Interviewer: The target is a bacterial DRBM domain-containing protein, possibly just one domain of it, with this sequence: MNTLSYLQFFEGLAEKMQGSFSTERVSSKLVHPGDDGVQYTYRCWFEDNDISVVGQGQSRKEALHSLYRKLHKFS

The binder is an antibody Fv, numbered sequentially along each chain, and it starts as: VH: QVQLVQSGAEVKKPGSSVKVSCKTSGGTDTNYSINWVRQAPGQGPEWMGRVKLDSGAANYAQKFQGRITITADKSTSTAYMELSSLTSEDTAIYYCARVGKRERDRYFAYWGQGTLVTVSS VL: QSVLTQPPSASGTPGQRVTISCSGSSSDSDYPNINWYQHLPGTAPKLLMSSGDKRASGVPARFSGSKSGTSASLAISGLRSEDEADYYCASVGNILNPMVFGGGTKLTVL

A model of the two together, with the target as the first chain:
């Protein structure tokens, strides 16, 4: 499933459930001598007033897939 | 102050249905769901489903799909949970609850007093 | 589905400090916020802690919580007979089971 298909699924579910879908990128530093690189954790959220469900991974697509596994039965 | 008041205890025979009510009052926020949680003897609490009071949209735990119906009456601020095909394993205290939230955290901040449903022959 | 594991029982004497653990299996929740509930028989459950370590309004300061990864701990210091109750941890699950509860810990005050 590509990124667009995930986004279409989540936006459709948000409309159906009167909820919201959002994404974020959380930075963290790599622990290596002399390395100043930034490693990112990608998260996406499906929420309403009563439910907050997260998917995460080391890429945007992994985060979308993680969330999709939790939500696909409601399509 | 938010309050949830449930209907009284019930005794049911196997194979029948039960319908429990939960009337909400107090507070200024009307955009919320009523959640249903039960607790059988010797077990932890178990989420059953919820209904959005404004729209009547509901979702159910997979375990109860096919025999649970949760509805709302917006004009009376009352939710109803109906569980069919009862067995002795459905003997429990049934609670309604309303979620509080802080940032992305969700928790049951307000609870009804509970309704004991006893299923016996 | 996430599973929250608690010891089935715990005990202590008045004035003692007791802890109740809650550990989750990693399945559907990669960002757990652990909440704690106290349940006195014959009453509604009561929220004690949210987000692992945030005490709910009106809860005595002798109740405290901590979290580390997918695990959490509830501590009760200065144990009193009124603390004898069932204690449940809970976390956010998924839309099919949005609140996952532990099996509970029965606390006995000796």
């Amino acid at each position: 499933m590509n990124t667009l298909s995930y986004l279409q699924f989540f936006e459709g579910l948000a409309e159906k459930m009167q909820g919201s879908f959002s994404t974020e990128r959380v930075s963290s530093k790599l622990v290596h001598p002399g390395d100043d690189g930034v490693q990112y954790t990608y998260r996406c959220w499906f929420e309403d007033n009563d439910i907050s469900v997260v998917g995460q991974g080391q890429s945007r697509k992994e985060a979308l897939h993680s969330l999709y596994r939790k939500l696909h039965k409601f399509s | 102050q938010v309050q949830l008041v449930q209907s009284g205890a019930e005794v049911k025979k196997p194979g029948s249905s039960v319908k429990v009510s939960c009337k909400t009052s107090g507070g200024t926020d009307t955009n919320y769901s009523i959640n249903w949680v039960r607790q059988a003897p010797g077990q932890g609490p178990e989420w059953m489903g919820r209904v959005k009071l404004d729209s009547g949209a509901a979702n159910y735990a997979q375990k109860f799909q096919g025999r649970i119906t949760i509805t709302a009456d917006k004009s009376t601020s009352t939710a109803y949970m109906e569980l069919s095909s009862l067995t002795s394993e459905d003997t429990a205290i049934y609670y309604c609850a309303r979620v509080g939230k802080r940032e992305r955290d969700r928790y049951f901040a307000y609870w009804g007093q509970g309704t004991l449903v006893t299923v016996s022959s | 589905q996430s599973v929250l594991t608690q010891p089935p029982s715990a005990s202590g004497t008045p004035g003692q400090r007791v802890t109740i653990s809650c550990s989750g299996s990693s399945s559907d929740s990669d960002y757990p916020n652990i909440n704690w509930y106290q349940h006195l028989p014959g009453t509604a459950p009561k929220l004690l802690m949210s987000s692992g370590d945030k005490r709910a309004s009106g809860v005595p300061a002798r109740f405290s919580g901590s979290k580390s990864g997918t695990s959490a701990s509830l501590a009760i210091s200065g144990l009193r007979s009124e603390d004898e109750a069932d204690y449940y941890c809970a976390s956010v699950g998924n839309i099919l089971n949005p609140m996952v509860f532990g099996g509970g810990t029965k606390l006995t005050v000796l």

What does the site look like?

Designer: It spans a strand surface including the target's W45 and E47, a loop containing D48, N49, D50 and I51, and helix residues such as M17, K70, K73 and F74. All structures here are computed, and outcomes reflect predictions rather than measured affinities.

Interviewer: Each trial mutates the parent sequence, the best design so far. Could VH R106W weaken the interaction?

Designer: Yes, it likely weakens it. In CDR-H3, R106 forms a salt bridge with the target's E47 and hydrogen bonds to the backbone of D48 and N49, while resting against D50, I51 and S52. Tryptophan probably cannot replace that charged network, and no reliable pose emerges.

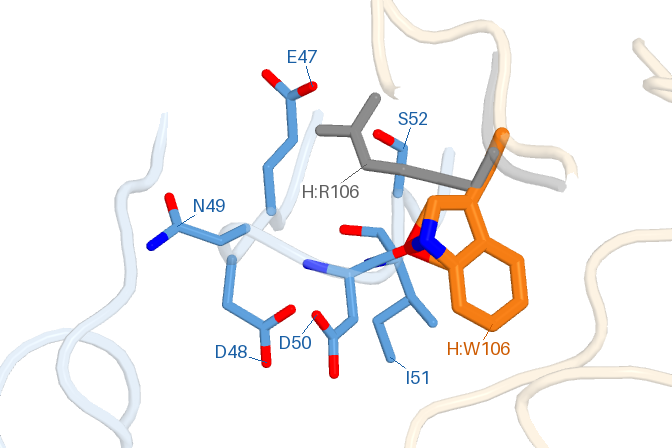
VH R106W beside target residues E47 to S52, with the old side chain gray, the new one orange and the target's residues blue. Only one of the repeated predictions is pictured each time, with dashes for its possible hydrogen bonds; the discussion ignores those that don't recur across predictions.

Interviewer: Determine whether binding rises after VH Y32F with VH N59K.

Designer: No, predicted binding falls sharply, leaving no dependable pose. Y32 in CDR-H1 only grazes the target's N49 and D50, and N59 in CDR-H2 grazes M17. Such faint contacts explain neither the drop nor which mutation causes it.

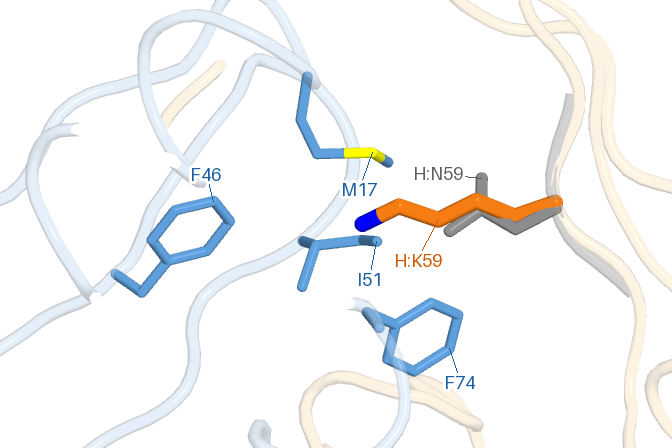
VH N59K overlaid on the parent's pose, near target M17, F46, I51 and F74.

Interviewer: Does VL L96R strengthen binding?

Designer: No, predicted binding stays about the same. The CDR-L3 leucine lies against the target's F74, whereas arginine just brushes R69 and K70, and VL P98 loses contact with I51. That packing may be dispensable, but the parent sequence stays.

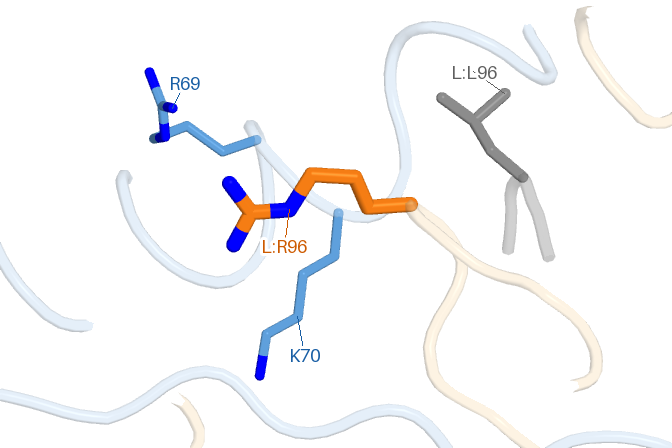
VL L96R near target R69 and K70, with the old binder overlaid on the new pose.

Interviewer: Could VH R104H weaken the interaction?

Designer: Unlikely; it should strengthen it. This CDR-H3 histidine keeps arginine's packing against the target's W45 and E47 and its backbone hydrogen bond to S52. The E47 salt bridge becomes a hydrogen bond, and VL D30 stops resting on Q56. A compact polar ring may fit this strand surface better. R104H enters the parent sequence.

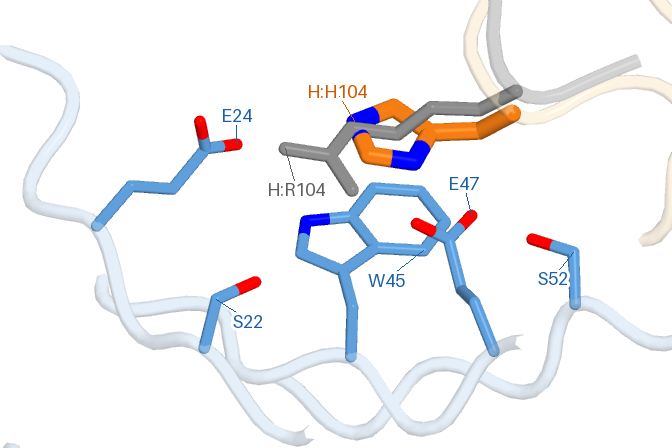
VH R104H with target S22, E24, W45, E47 and S52.

Interviewer: Determine whether binding rises after VH N35K with VL V92F.

Designer: No, it is predicted to fall steeply, and the pose becomes uncertain. N35 in CDR-H1 sits at the fringe of the target's D50, and V92 in CDR-L3 at the fringe of S52. Both replacements are larger, so either might crowd the interface.

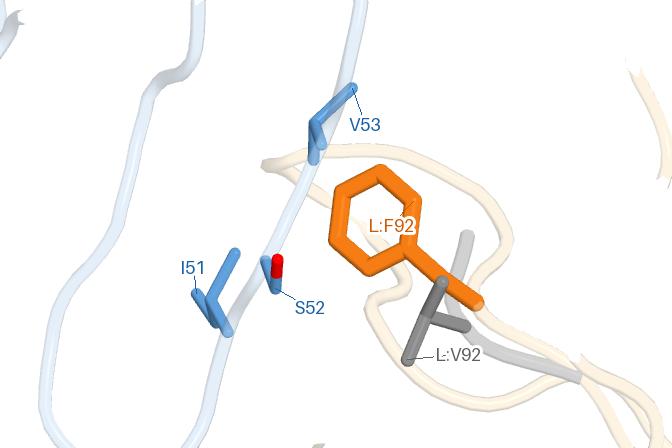
VL V92F overlaid on the parent's pose, near target I51, S52 and V53.

Interviewer: Does VH K101L strengthen binding?

Designer: No, modelled binding gets much weaker. The CDR-H3 lysine hydrogen bonds to the target's N49, which leucine can only lean against. VH R106 also loses its bond to the N49 backbone, and VL I95 leaves M17 and F46. VL D28 gains a salt bridge to K70 and VL D30 meets Q56, apparently too little compensation.

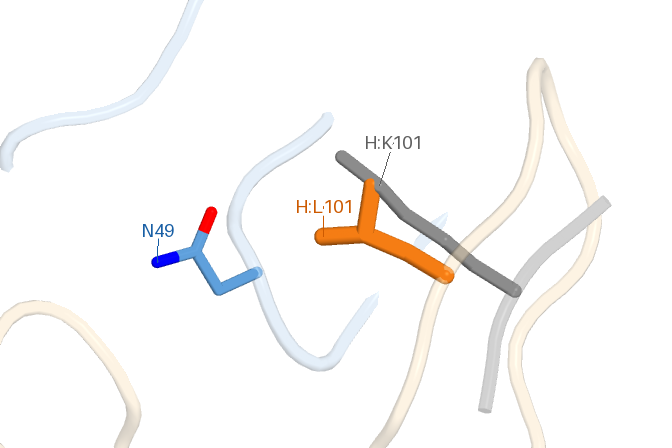
VH K101L beside target N49.

Interviewer: Could VL D30R with VL L96V weaken the interaction?

Designer: Yes, the pair likely weakens it. In the current parent, D30 of CDR-L1 has a hydrogen bond to the target's S66 and a salt bridge to K70; arginine merely skims Q56 and G57. Valine keeps leucine's F74 contact, while VH S55 loses its bond to Q18. The charge reversal is a plausible cause, though it isn't tested alone.

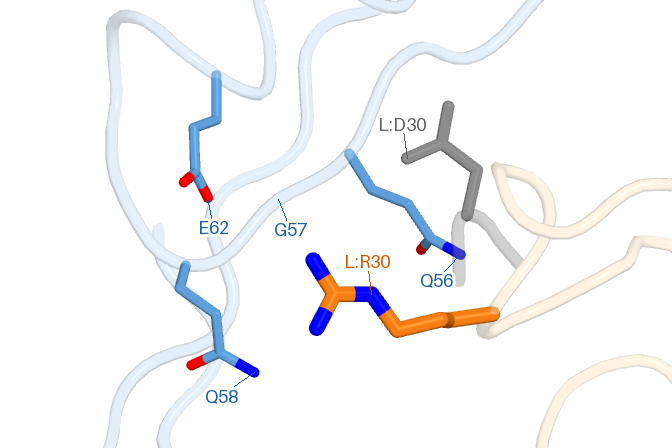
VL D30R near target Q56, G57, Q58 and E62, with the old binder overlaid on the new pose.

Interviewer: Determine whether binding rises after VH N35I with VH V99W.

Designer: No, computed binding drops heavily, with no trustworthy pose. V99 in CDR-H3 sits against the target's D50, with N35 just within reach of it. Added hydrophobic bulk may be hard to accommodate around that aspartate, but the two effects can't be separated.

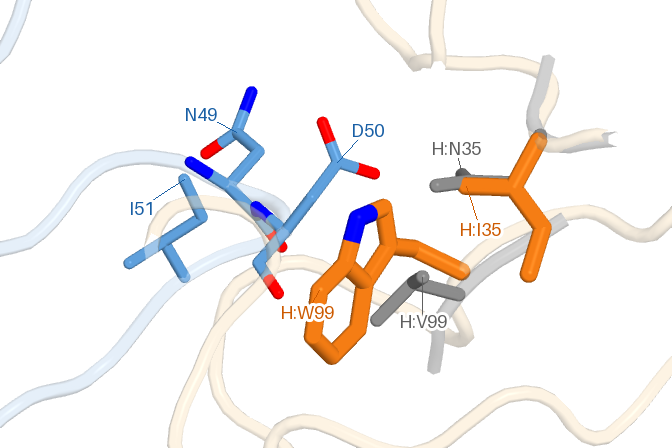
VH V99W and VH N35I overlaid on the parent's pose, near target N49, D50 and I51.

Interviewer: Does VH N31V strengthen binding?

Designer: No, it is expected to get far weaker. N31 in CDR-H1 makes a backbone hydrogen bond with the target's N49, but valine hardly reaches that residue. Its branched side chain may disturb the local backbone geometry.

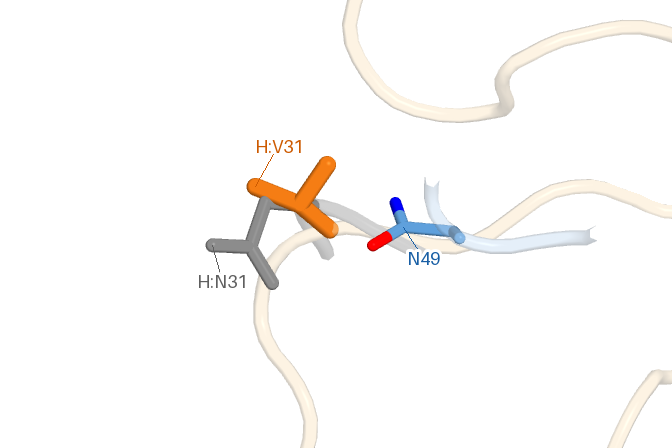
VH N31V beside target N49.

Interviewer: Could VH R106F weaken the interaction?

Designer: Yes, it likely weakens it greatly, and no convincing pose remains. Phenylalanine can supply neither the salt bridge to the target's E47 nor side-chain hydrogen bonds to D48 and N49. Together with tryptophan's result, this suggests that an aromatic ring is no substitute for arginine's charge and donors.

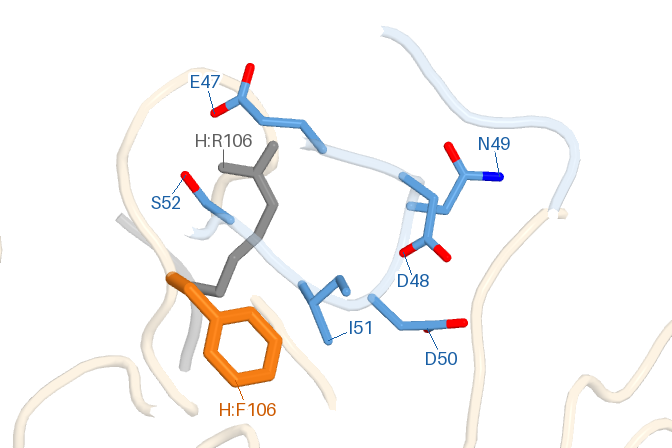
VH R106F with target residues E47 to S52.

Interviewer: Determine whether binding rises after VH K52W.

Designer: No, the prediction falls a long way, without a settled pose. K52 in CDR-H2 pairs with the target's D48 and hydrogen bonds to the backbone of M17 and Q18. A rigid, neutral tryptophan seems poorly suited to either job.

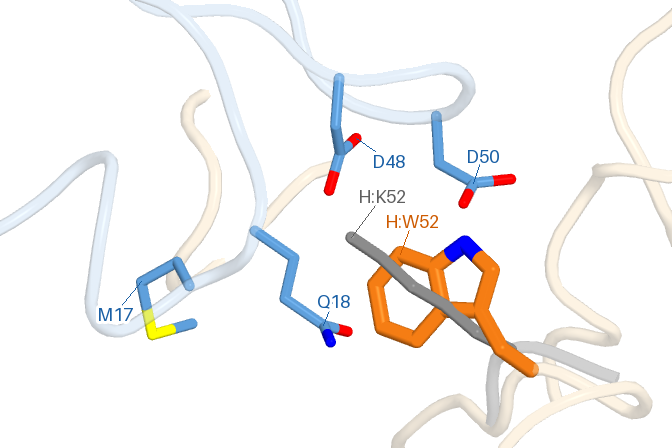
VH K52W overlaid on the parent's pose, near target M17, Q18, D48 and D50.

Interviewer: Does VL Y31R strengthen binding?

Designer: No, predicted binding gets weaker. This CDR-L1 tyrosine lightly touches the target's W45 and V54, while arginine finds no lasting partner. The pose shifts, with VH S33 gaining a backbone hydrogen bond to D50 and VH S55 losing its bond to Q18. Tyrosine may help position the binder.

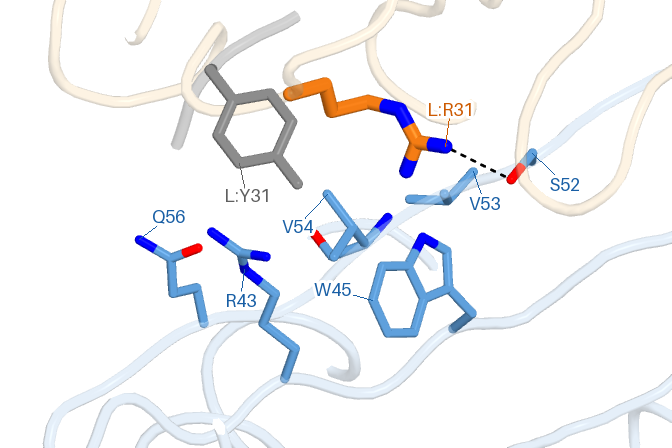
VL Y31R near target R43, W45, V54 and Q56.

Interviewer: Could VH V99I with VH H104R weaken the interaction?

Designer: Yes, it likely weakens it severely, leaving the pose unresolved. Isoleucine enlarges the side chain against the target's D50, and arginine undoes the histidine gain at W45 and E47. The starting design docks with R104, so V99I may contribute, but nothing isolates it.

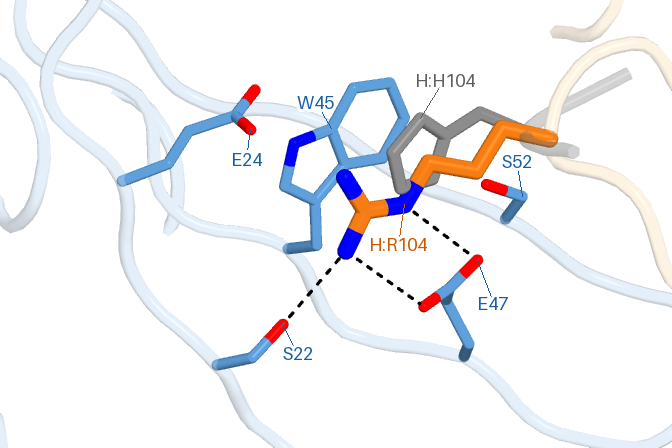
VH H104R with target S22, E24, W45, E47 and S52.

Interviewer: Determine whether binding rises after VH H104Y.

Designer: No, modelled binding falls sharply, with no credible pose. Histidine both lies against the target's W45 and hydrogen bonds to E47. Tyrosine's longer, rigid ring system may misplace its donor, whereas the original arginine can flex to reach E47.

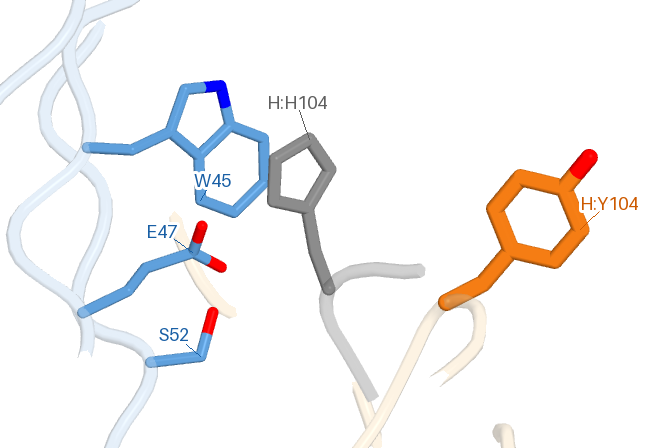
VH H104Y overlaid on the parent's pose, near target W45, E47 and S52.

Interviewer: Does VH S33E strengthen binding?

Designer: No, it is predicted to get much weaker, and the pose is unreliable. S33 in CDR-H1 hydrogen bonds to the target's D50. Glutamate replaces a small donor with a longer, negative side chain, which this acidic loop probably repels.

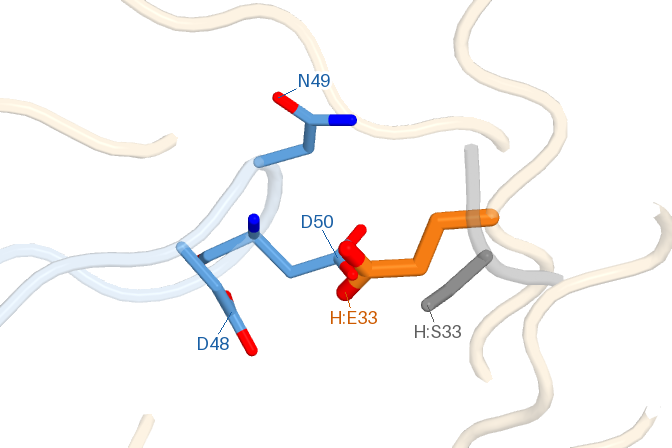
VH S33E overlaid on the parent's pose, near target D48, N49 and D50.

Interviewer: Could VL M99F weaken the interaction?

Designer: Unlikely; it should strengthen it, so M99F joins the parent sequence. The CDR-L3 methionine has no consistent target contact, phenylalanine only grazes D50, and VH S55 loses its bond to Q18. These contacts don't explain the gain; firmer packing within the antibody is one possibility.

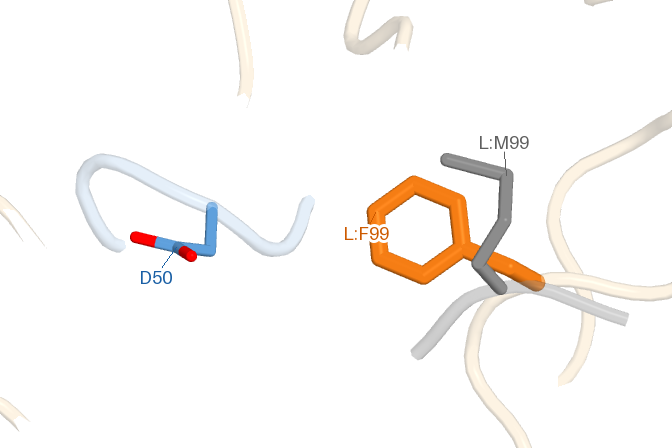
VL M99F near target D50.

Interviewer: Determine whether binding rises after VL P32V with VL L96D.

Designer: Yes, predicted binding rises, and both mutations carry forward. Position 32 in CDR-L1 has no stable target contact either way. L96 rests against the target's K73 and F74; aspartate keeps the F74 contact and forms a salt bridge with K73. VL N94 gains a hydrogen bond to the K70 backbone, while VH R106 leaves I51. The charge pairing may help, but P32V could too.

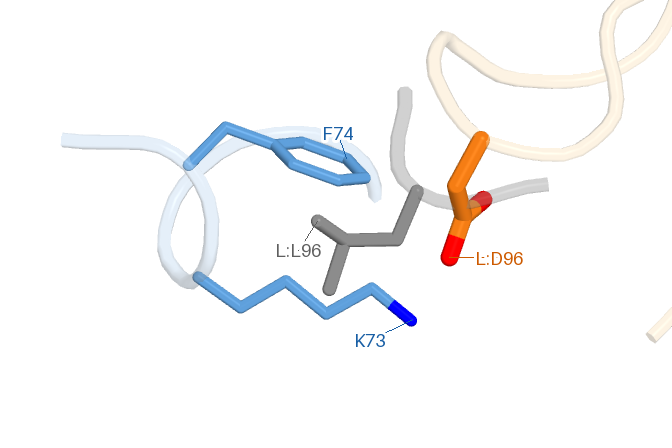
VL L96D with target K73 and F74.

Interviewer: Does VL Y31F strengthen binding?

Designer: No, computed binding gets weaker. Tyrosine now lies against the target's R43, a contact phenylalanine doesn't hold. VL D30 loses a hydrogen bond to Q56, although VH R106 regains I51 and VL V32 meets W45. Given arginine's result too, both the ring and its hydroxyl may matter.

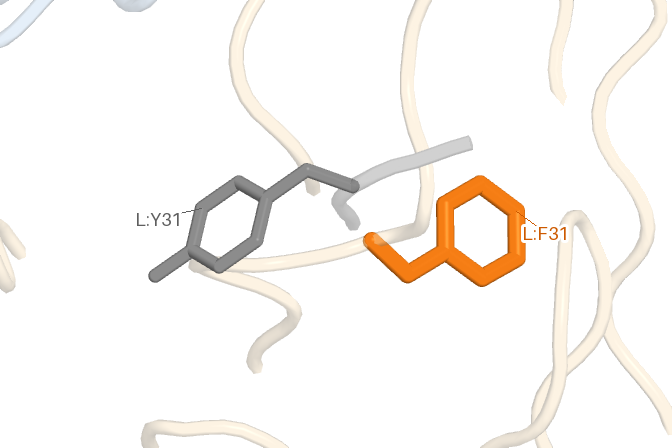
VL Y31F, with the old binder overlaid on the new pose and no target residue close enough to draw.

Interviewer: Which design is best overall?

Designer: The one with VH R104H and VL P32V, L96D and M99F. It is predicted to bind far better than the start, with moderate confidence in its interface. Its sequence is: VH: QVQLVQSGAEVKKPGSSVKVSCKTSGGTDTNYSINWVRQAPGQGPEWMGRVKLDSGAANYAQKFQGRITITADKSTSTAYMELSSLTSEDTAIYYCARVGKREHDRYFAYWGQGTLVTVSS VL: QSVLTQPPSASGTPGQRVTISCSGSSSDSDYVNINWYQHLPGTAPKLLMSSGDKRASGVPARFSGSKSGTSASLAISGLRSEDEADYYCASVGNIDNPFVFGGGTKLTVL

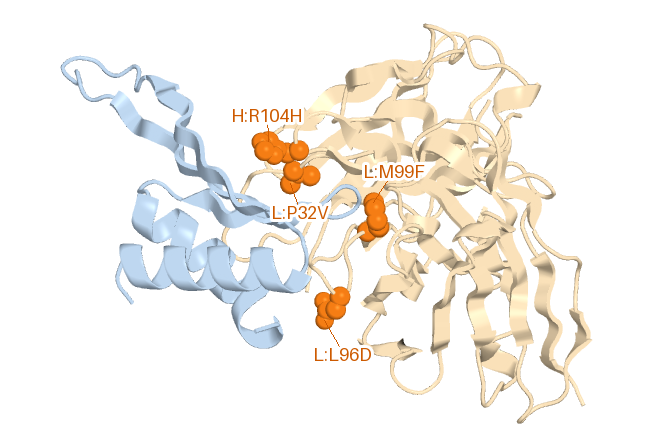
The final complex, with the target pale blue, the binder pale orange and side chains that differ from the start as orange spheres.

Interviewer: What does this target want from a binder?

Designer: The predictions favor positive charges and hydrogen-bond donors around the target's E47 to D50. VH R106 pairs with E47, R50 with D48 and D50, and K52 with D48. VH N31 and K101 bond to N49, and S33 and N35 to D50, with a small V99 alongside. At VH 104, they favor histidine against W45 and E47.

On VL, I95 supplies hydrophobic packing against the target's M17, F46, L71 and F74, and P98 against I51. The predictions also favor Y31 near R43, F99 in CDR-L3 and, with less certainty, D30 near Q56 and D96 facing K73, alongside V32. They argue against replacing VH's polar contacts with hydrophobic or bulky aromatic side chains, and against putting a negative charge next to the target's D50.